# Antibody Fv design against a response regulator receiver protein

Target, a response regulator receiver protein from Methanoregula: MIHLLYVDNNPDTCTIVAALCERIGSFTVKILNSGESALEWLQTSSADAIVSEYDMQGCMNGIMLLRELRSRGTSTPFILFTANDSRTVRKKAYRYGVFSVISKASLGKKPLHRLIRTIYWAVLYTGS

Starting Fv, with its heavy chain (HC) and light chain (LC) each numbered sequentially: VH: EVQLVESGGGLVQPGGSLRLSCAASGYTFSIKNIHWVRQAPGKGLEWIGGINSTGDVKIFSPKFKGRFTISADTSKNTAYLQMNSLRAEDTAVYYCARLRRYSGFDYWGQGTLVTVSS VL: DIQMTQSPSSLSASVGDRVTITCRASSSIYIGGFHWYQQKPGKAPKLLIYSASNLASGVPSRFSGSRSGTDFTLTISSLQPEDFATYYCQQLGDWLTFGQGTKVEIK

Predicted complex (target, then binder):
């Protein structure tokens, strides 16, 4: 059972990702709608992997969330799942230790299946 | 000392099936994060797939999905590669290797040869 | 998919030479998933460098790894007779893949 934290301010995307993760993989999924709420939740809780959108309308984007988590010493695999996957965003994310950056492009089956596979890789490759 | 020993290779006809075994010894936990890697004669390394120590997380290269499956028997400290619908291009030495977290494949078996020939 | 281009495909060098082998990724990759392996004829691969720059246990200090952007480099500072082998990089992008290999031959 993989315990996933999914951070995205779009409720439709959150619903689709949570349902697919639970149907296809052996996941439990915690949904949070901001980087700030993710930081607060992680003070008392843990996840096997974290998936976050980059653009989350507000003060904290997904890379700021990643940077803050790494500065706190958190090594949990972090995946950026975003339509904003420009070269600049990718370079910055990898500099702060992102596991992978996955394009949303659309919420079709291909990007969602790529996300699930990447979560499995992240847990398998970084797990004990 | 950690040892991985592959077995079950041999000659098989196209369309046939073969099961390879990877027996682990020398550590206190069962098969841990075992992957299969093959190498055709004179060619490079090709990753096939892997399985974690409890067998509940598996991942495969898309090239082999549907024809090859991986399993583990924790009571025997052994991982398996089941190969079906074999083709001549599957002729290779098959290695099992342990993927150590953050460190890559730190232990490899000696390899077992599979020859697919009519 | 992320492509790894390993170069050169082969080289010949003398004992004592400095040897450099490069793997280039087509885009940014997870550095903790990048490793170097040595394979001698008839033997299984051996882990040499993990996470781009860390020396594996028992590996001589003449081996080193580095990264600049998407270029990963394996260096042998002073080639020894036992270093003739084929060298492979490994990366974790969409899938776990190996570079094509670099055969190092001693003159």
């Amino acid at each position: 059972m993989i315990h996933l934290l999914y951070v995205d301010n779009n409720p439709d995307t959150c619903t689709i990702v949570a349902a697919l993760c639970e149907r296809i993989g052996s996941f439990t999924v915690k949904i949070l709608n901001s980087g700030e709420s993710a930081l607060e939740w992680l003070q008392t809780s843990s996840a096997d992997a974290i998936v976050s959108e980059y653009d989350m309308q507000g003060c904290m984007n997904g890379i700021m969330l990643l940077r803050e988590l790494r500065s706190r010493g958190t090594s949990t695999p972090f995946i950026l799942f975003t339509a904003n996957d420009s070269r600049t965003v990718r370079k910055k994310a990898y500099r702060y230790g992102v596991f992978s950056v996955i394009s949303k492009a659309s919420l079709g089956k291909k990007p969602l299946h790529r996300l699930i596979r990447t979560i499995y890789w992240a847990v398998l490759y970084t797990g004990s | 000392e950690v040892q991985l020993v592959e077995s079950g290779g041999g000659l098989v006809q196209p369309g046939g099936s073969l099961r390879l075994s990877c027996a682990a010894s020398g550590y206190t936990f069962s098969i841990k994060n075992i992957h299969w890697v093959r190498q055709a004669p004179g060619k490079g390394l090709e990753w096939i797939g892997g399985i974690n120590s409890t067998g509940d997380v598996k991942i495969f290269s898309p090239k082999f999905k549907g024809r090859f499956t991986i399993s583990a028997d924790t009571s025997k400290n052994t991982a398996y590669l089941q190969m079906n619908s074999l083709r001549a291009e599957d002729t290779a030495v098959y290695y099992c290797a342990r993927l150590r977290r953050y460190s890559g494949f730190d232990y490899w078996g000696q390899g077992t040869l599979v020859t697919v020939s009519s | 998919d992320i492509q790894m281009t390993q170069s050169p495909s082969s080289l010949s060098a003398s004992v004592g030479d400095r040897v450099t082998i490069t793997c280039r990724a087509s885009s940014s990759i997870y550095i903790g998933g990048f490793h170097w392996y040595q394979q001698k004829p008839g033997k299984a691969p051996k882990l040499l460098i993990y996470s781009a720059s860390n020396l594996a246990s028992g590996v001589p200090s003449r081996f080193s790894g580095s990264r600049s952007g998407t270029d990963f480099t394996l260096t042998i500072s002073s080639l020894q007779p036992e270093d003739f082998a084929t060298y492979y990089c490994q990366q974790l992008g969409d899938w776990l893949t190996f570079g094509q290999g670099t055969k190092v031959e001693i003159k």

All structures and binding effects described here are computed predictions, not measurements.

## Trial 1: LC Tyr30→Trp + LC Asp94→Phe

LC Tyr30→Trp + LC Asp94→Phe is predicted to weaken binding greatly. In the starting design, LC Tyr30 rests against target Phe99 and Tyr125, while LC Asp94 forms a salt bridge with target Arg114 and a backbone hydrogen bond to Arg117. The variant cannot be placed reliably on the target. Removing an acid beside arginines is a plausible cause, but the larger ring at LC 30 may also contribute. The starting design remains the parent sequence.

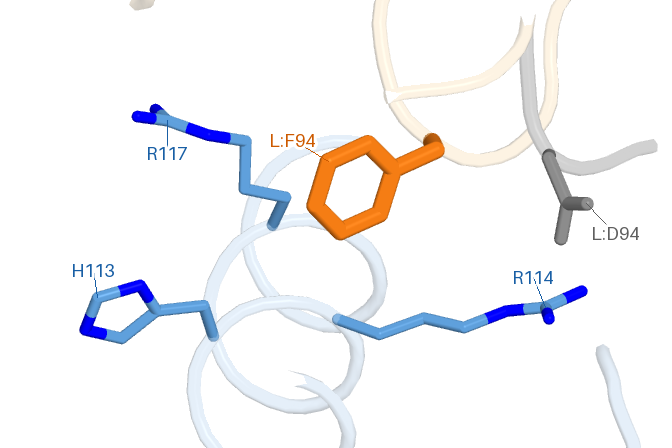
LC Asp94→Phe near target His113, Arg114 and Arg117, with the old side chain gray, the new one orange and target residues blue. In every panel, a dashed line is a polar contact in that particular model; the text goes by what most predictions agree on, which may be fewer bonds.

## Trial 2: LC Ser28→Tyr

With LC Ser28→Tyr, binding is expected to increase relative to the parent sequence. This CDR-L1 serine contacts target Tyr94, and tyrosine also reaches Lys91. The ring probably covers more of this helix, where the lysine's hydrocarbon stem offers a surface for packing. The mutation is carried forward.

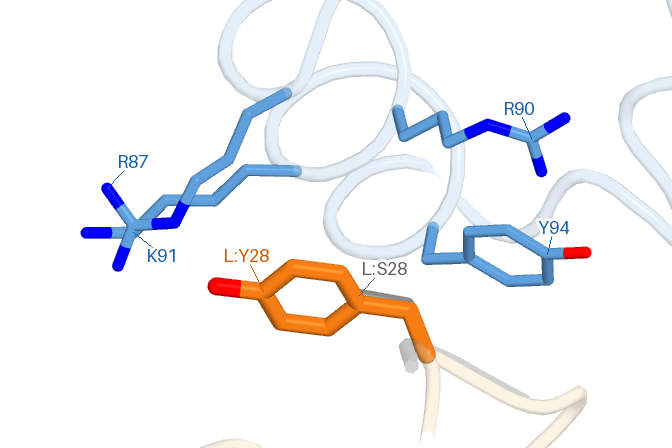
LC Ser28→Tyr beside target Arg87, Arg90, Lys91 and Tyr94.

## Trial 3: LC Gly33→Lys

LC Gly33→Lys, compared with the parent sequence, produces looser predicted binding. Glycine only grazes target Tyr125, whereas lysine lies against Phe99 and Tyr125 and hydrogen-bonds to the Phe99 backbone. Although further contacts form elsewhere, LC Tyr28 loses target Lys91, LC Tyr30 loses Phe99, and HC Val57 loses Tyr120. Making room for a long side chain may displace CDR-L1.

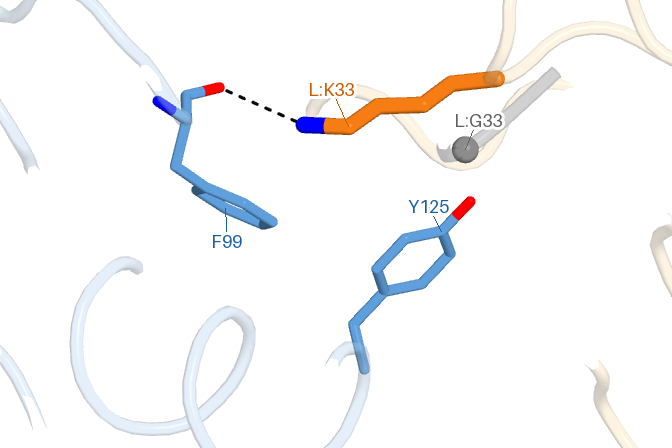
LC Gly33→Lys with target Phe99 and Tyr125.

## Trial 4: LC His35→Val + LC Leu92→Tyr

The binder is modified through LC His35→Val + LC Leu92→Tyr, and its predicted affinity holds about steady. Valine gives up the histidine's hydrogen bond to target Tyr125. In CDR-L3, leucine contacts target Phe99, Trp121 and Tyr125, while its replacement stays against Tyr125 and makes a backbone hydrogen bond to Trp121. The mutations may each be mild or may offset one another. Neither is kept.

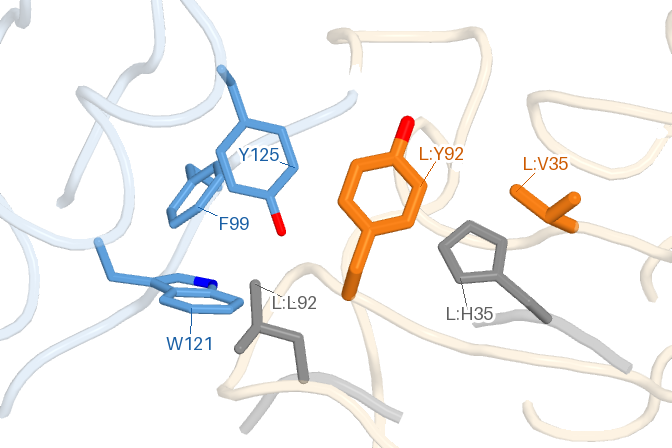
LC Leu92→Tyr and LC His35→Val around target Phe99, Trp121 and Tyr125.

## Trial 5: HC Lys32→Gln

HC Lys32→Gln has essentially no effect on predicted binding. The CDR-H1 lysine just brushes target Ser128, and glutamine makes no lasting contact. Charge at this peripheral position seems to matter little, and the parent sequence stays.

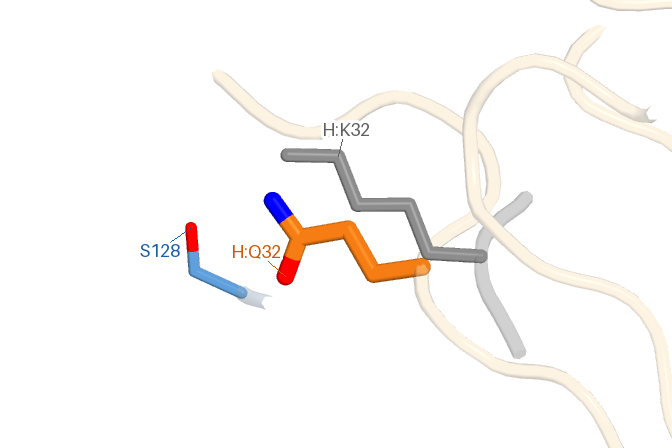
HC Lys32→Gln near target Ser128.

## Trial 6: LC Gly33→Phe

Once LC Gly33→Phe is introduced, binding is expected to decrease sharply. Glycine sits at the edge of target Tyr125, and with phenylalanine no dependable complex emerges. Together with the lysine result, this suggests that the position has little room, or that the loop needs a backbone shape that glycine adopts most easily.

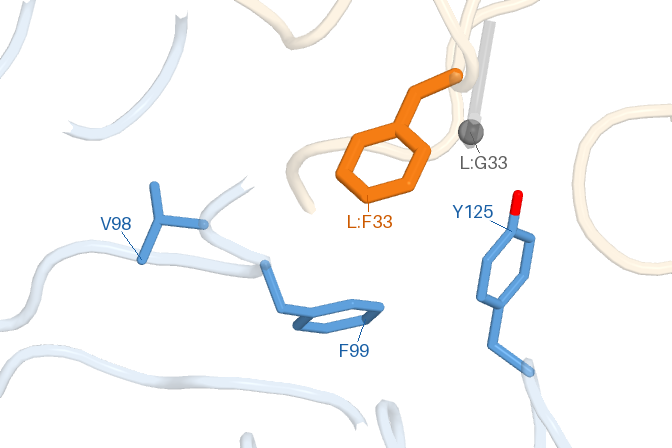
LC Gly33→Phe beside target Val98, Phe99 and Tyr125.

## Trial 7: HC Ile59→Leu + HC Gly104→Tyr

HC Ile59→Leu + HC Gly104→Tyr gives looser modelled binding than the parent sequence. In CDR-H2, leucine keeps the isoleucine's contacts with target Trp121 and Leu124 and adds Tyr120. In CDR-H3, glycine skims target Tyr125, but tyrosine finds no stable partner. HC Leu99 and LC His35 both lose their hold on target Tyr125, and HC Arg101 leaves Thr126. The new ring may disturb CDR-H3, although neither mutation is tested alone.

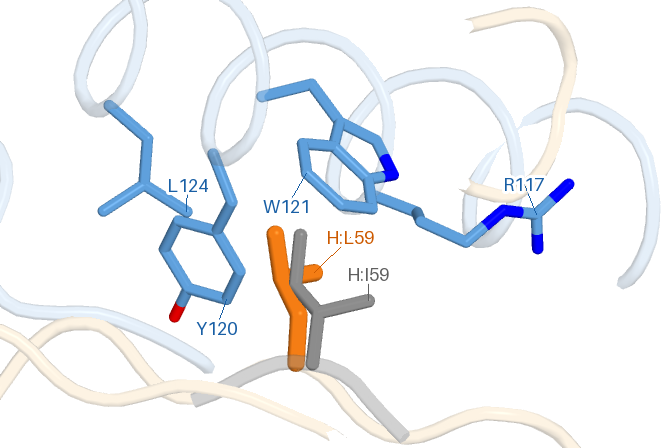
HC Ile59→Leu among target Arg117, Tyr120, Trp121 and Leu124.

## Trial 8: HC Val57→Ile + HC Tyr102→His

Through HC Val57→Ile + HC Tyr102→His, the binder's computed affinity rises. The CDR-H2 valine contacts target Tyr120 and Leu124, and the longer isoleucine extends to Ile2 as well. The CDR-H3 tyrosine only brushes target Ser75 and Tyr125, whereas histidine settles against Thr126. LC Gln90 gains a hydrogen bond to target Tyr125 as LC Gly32 loses its own. Fuller hydrophobic packing and a better-fitting ring could each help, and both mutations are carried forward.

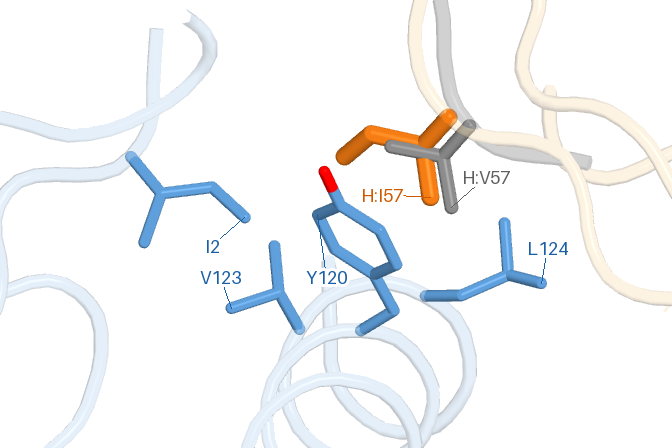
HC Val57→Ile with target Ile2, Tyr120, Val123 and Leu124.

## Trial 9: LC Leu92→Ser + LC Asp94→Asn

LC Leu92→Ser + LC Asp94→Asn weakens predicted binding. Serine still touches target Tyr125 and makes a backbone hydrogen bond to Trp121, but lacks the leucine's packing against Phe99 and Trp121. The aspartate here forms salt bridges with target Arg114 and Arg117, while neutral asparagine merely grazes Trp121. Lost charge, lost hydrophobic surface or both could be responsible.

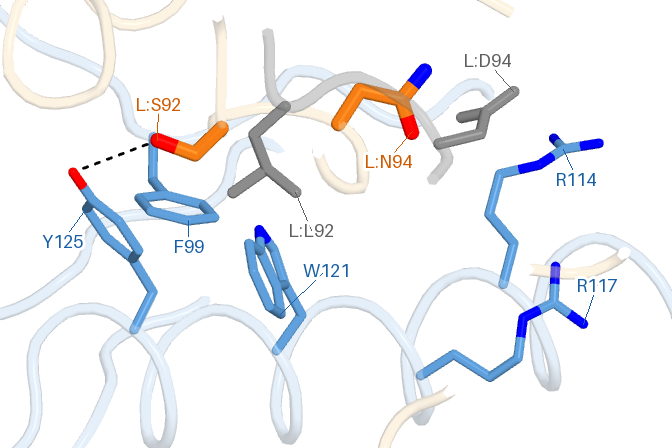
LC Leu92→Ser and LC Asp94→Asn with target Phe99, Arg114, Arg117, Trp121 and Tyr125.

## Trial 10: LC His35→Tyr

For LC His35→Tyr, binding is expected to decrease relative to the parent sequence. The histidine's hydrogen bond to target Tyr125 disappears, and tyrosine makes no consistent contact. Other losses include the salt bridge from LC Asp94 to target Arg114. Valine also removes the hydrogen bond in trial 4, where the pair is tolerated, so the bulk of tyrosine may be the greater problem.

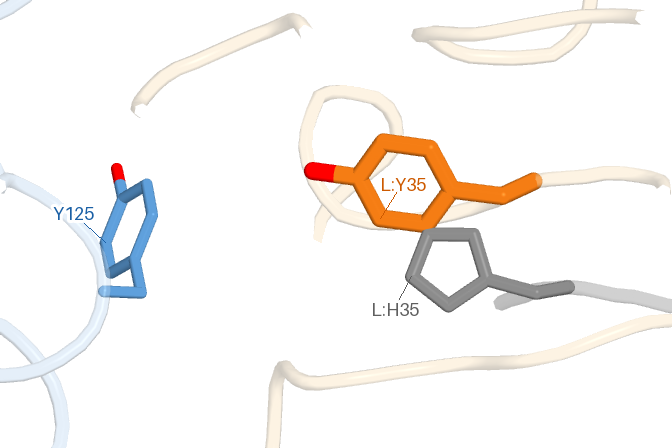
LC His35→Tyr next to target Tyr125.

## Trial 11: HC His35→Tyr + LC Tyr30→Val

HC His35→Tyr + LC Tyr30→Val, compared with the parent sequence, produces roughly equivalent predicted binding. In CDR-H1, tyrosine keeps the histidine's contact with target Trp121 and adds Leu124, though HC Trp47 loses Trp121. At LC 30, valine meets target Phe99 as tyrosine does, suggesting that a smaller nonpolar group can serve. Gains and losses appear to balance, and neither mutation is kept.

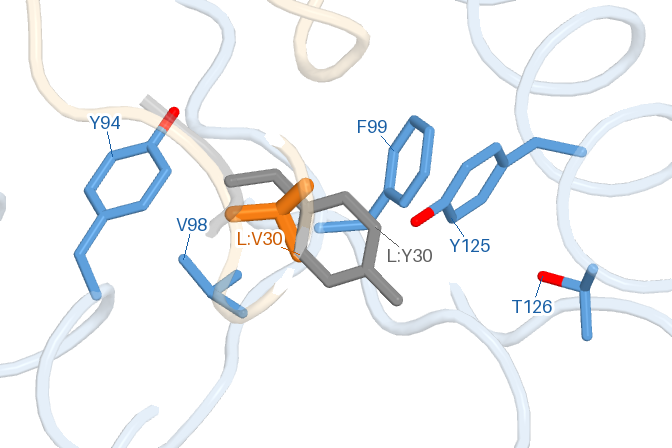
LC Tyr30→Val near target Tyr94, Val98, Phe99, Tyr125 and Thr126.

## Trial 12: LC Tyr28→Trp + LC Gly32→Phe

The binder is altered through LC Tyr28→Trp + LC Gly32→Phe, and its predicted affinity rises. In the parent sequence, LC Tyr28 lies along target Arg87, Lys91 and Tyr94, and the broader tryptophan also covers Arg90. LC Gly32 has only a glancing contact with target Tyr125, while phenylalanine reaches Arg70. Aromatic rings stack well against arginine, which may explain the gain. Both mutations are carried forward.

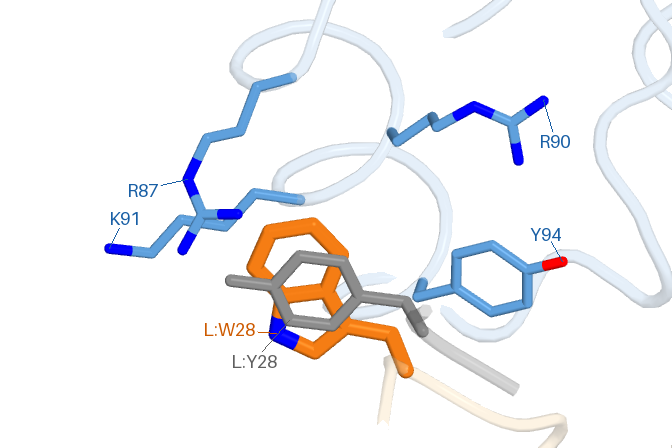
LC Tyr28→Trp beside target Arg87, Arg90, Lys91 and Tyr94.

## Trial 13: LC Trp28→Tyr + LC Ile29→Val

LC Trp28→Tyr + LC Ile29→Val has no appreciable effect on computed binding. Tyrosine keeps target Lys91 and Tyr94 but releases Arg87 and Arg90, and either residue at LC 29 only skims Tyr94. This hints that LC Phe32 matters more than tryptophan in trial 12, though the accompanying valine prevents a clean comparison. The parent sequence is retained.

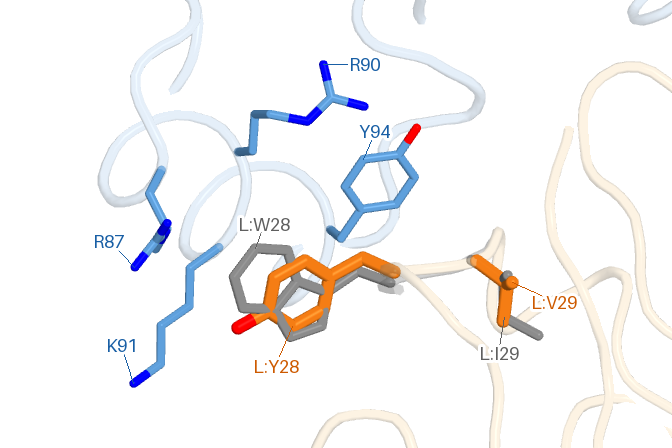
LC Trp28→Tyr and LC Ile29→Val with target Arg87, Arg90, Lys91 and Tyr94.

## Trial 14: LC Gly33→Phe + LC Leu92→Tyr

With LC Gly33→Phe + LC Leu92→Tyr, binding is expected to fall far below that of the parent sequence. Both original residues border target Tyr125, and leucine also contacts Phe99 and Trp121. The variant's placement is too uncertain to assign new contacts. LC Gly33→Phe is the likelier cause, since it has a similar effect alone in trial 6.

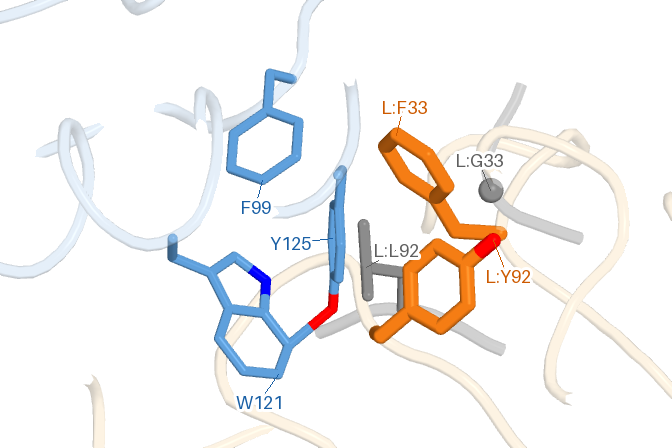
LC Leu92→Tyr and LC Gly33→Phe around target Phe99, Trp121 and Tyr125.

## Trial 15: HC Asn33→Phe

HC Asn33→Phe produces looser predicted binding than the parent sequence. The CDR-H1 asparagine rests against target Leu124 and hydrogen-bonds to its backbone. Phenylalanine touches target Leu124 and Gly127 but cannot supply that bond. Near the end of a helix, exposed backbone probably favors a polar partner over extra nonpolar surface.

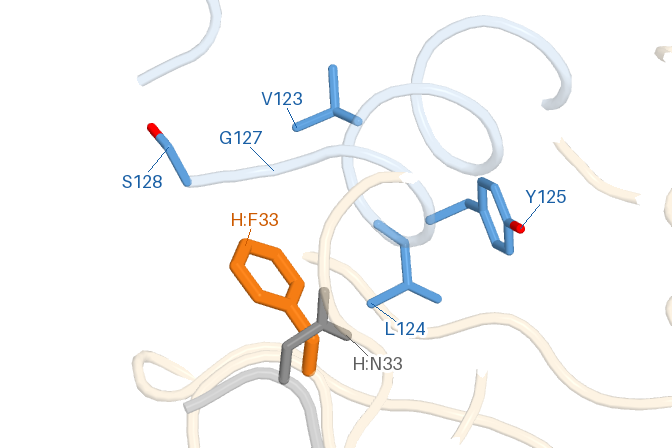
HC Asn33→Phe near target Val123, Leu124, Tyr125, Gly127 and Ser128.

## Trial 16: LC Tyr30→Arg + LC Asp94→Asn

Through LC Tyr30→Arg + LC Asp94→Asn, modelled affinity falls steeply. In the parent sequence, tyrosine lies across target Gly97, Val98 and Phe99, and aspartate engages Arg114 and Arg117. No trustworthy bound arrangement is found for the variant. Both mutations make the binder more positive, which plausibly suits this arginine-rich site poorly.

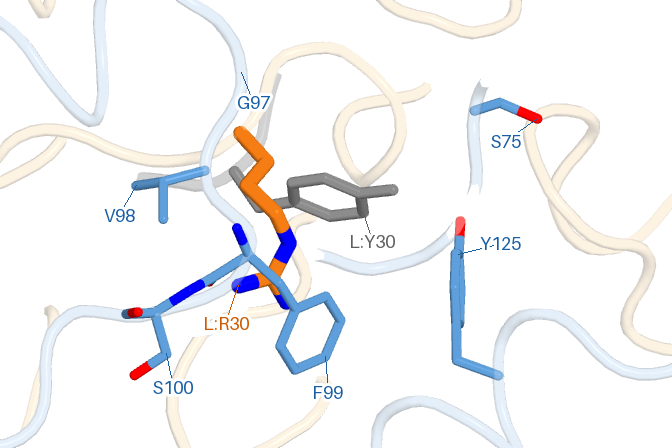
LC Tyr30→Arg laid onto the earlier design's pose, with target Ser75, Gly97, Val98, Phe99, Ser100 and Tyr125.

## Trial 17: HC Asn52→Tyr + HC Gly104→Ile

HC Asn52→Tyr + HC Gly104→Ile is predicted to weaken binding severely. The CDR-H2 asparagine hardly reaches target Leu124, the glycine has no persistent contact, and the variant yields no well-defined complex. Direct contacts therefore do not explain the loss. Crowding is possible, as in trial 7, but either mutation could be responsible.

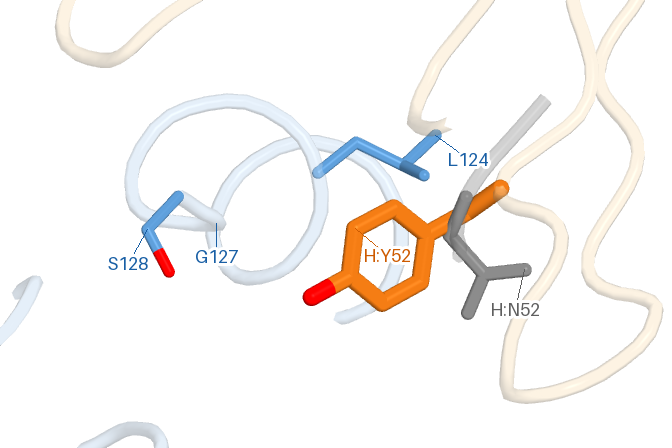
HC Asn52→Tyr near target Leu124, Gly127 and Ser128.

## The resulting design

The best design comes from trial 12 and is predicted to bind far better than the starting Fv. It carries HC Val57→Ile + HC Tyr102→His + LC Ser28→Trp + LC Gly32→Phe.

Final sequence: VH: EVQLVESGGGLVQPGGSLRLSCAASGYTFSIKNIHWVRQAPGKGLEWIGGINSTGDIKIFSPKFKGRFTISADTSKNTAYLQMNSLRAEDTAVYYCARLRRHSGFDYWGQGTLVTVSS VL: DIQMTQSPSSLSASVGDRVTITCRASSWIYIFGFHWYQQKPGKAPKLLIYSASNLASGVPSRFSGSRSGTDFTLTISSLQPEDFATYYCQQLGDWLTFGQGTKVEIK

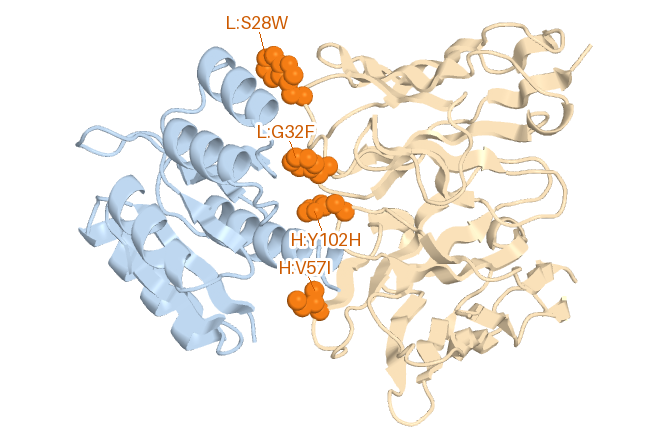
The final complex, with the target pale blue, the binder pale orange and side chains that differ from the start as orange spheres.

## What this target wants from a binder

The predictions favor a largely hydrophobic cradle around target Trp121, Leu124 and Tyr125, built from HC Trp47, Ile59 and Leu99 and from LC Leu92 and Leu96. Polar partners complete it: HC Asn33 for the target's Leu124 backbone, a compact residue such as LC His35 by Tyr125, and an acid at LC 94 facing Arg114 and Arg117, with LC Trp95 alongside.

At the rim, they favor tyrosine or tryptophan at LC 28 against target Lys91 and Tyr94. LC Phe32 by target Arg70, HC Ile57 by Tyr120 and Val123, and HC His102 by Ser75 also belong to the best design, although each arrives as part of a pair.

The predictions argue against large side chains at LC 33, tyrosine at LC 35 and phenylalanine at HC 33. Every variant that replaces LC Asp94 or HC Gly104 also fares worse, always with another mutation present, so keeping both is the cautious choice.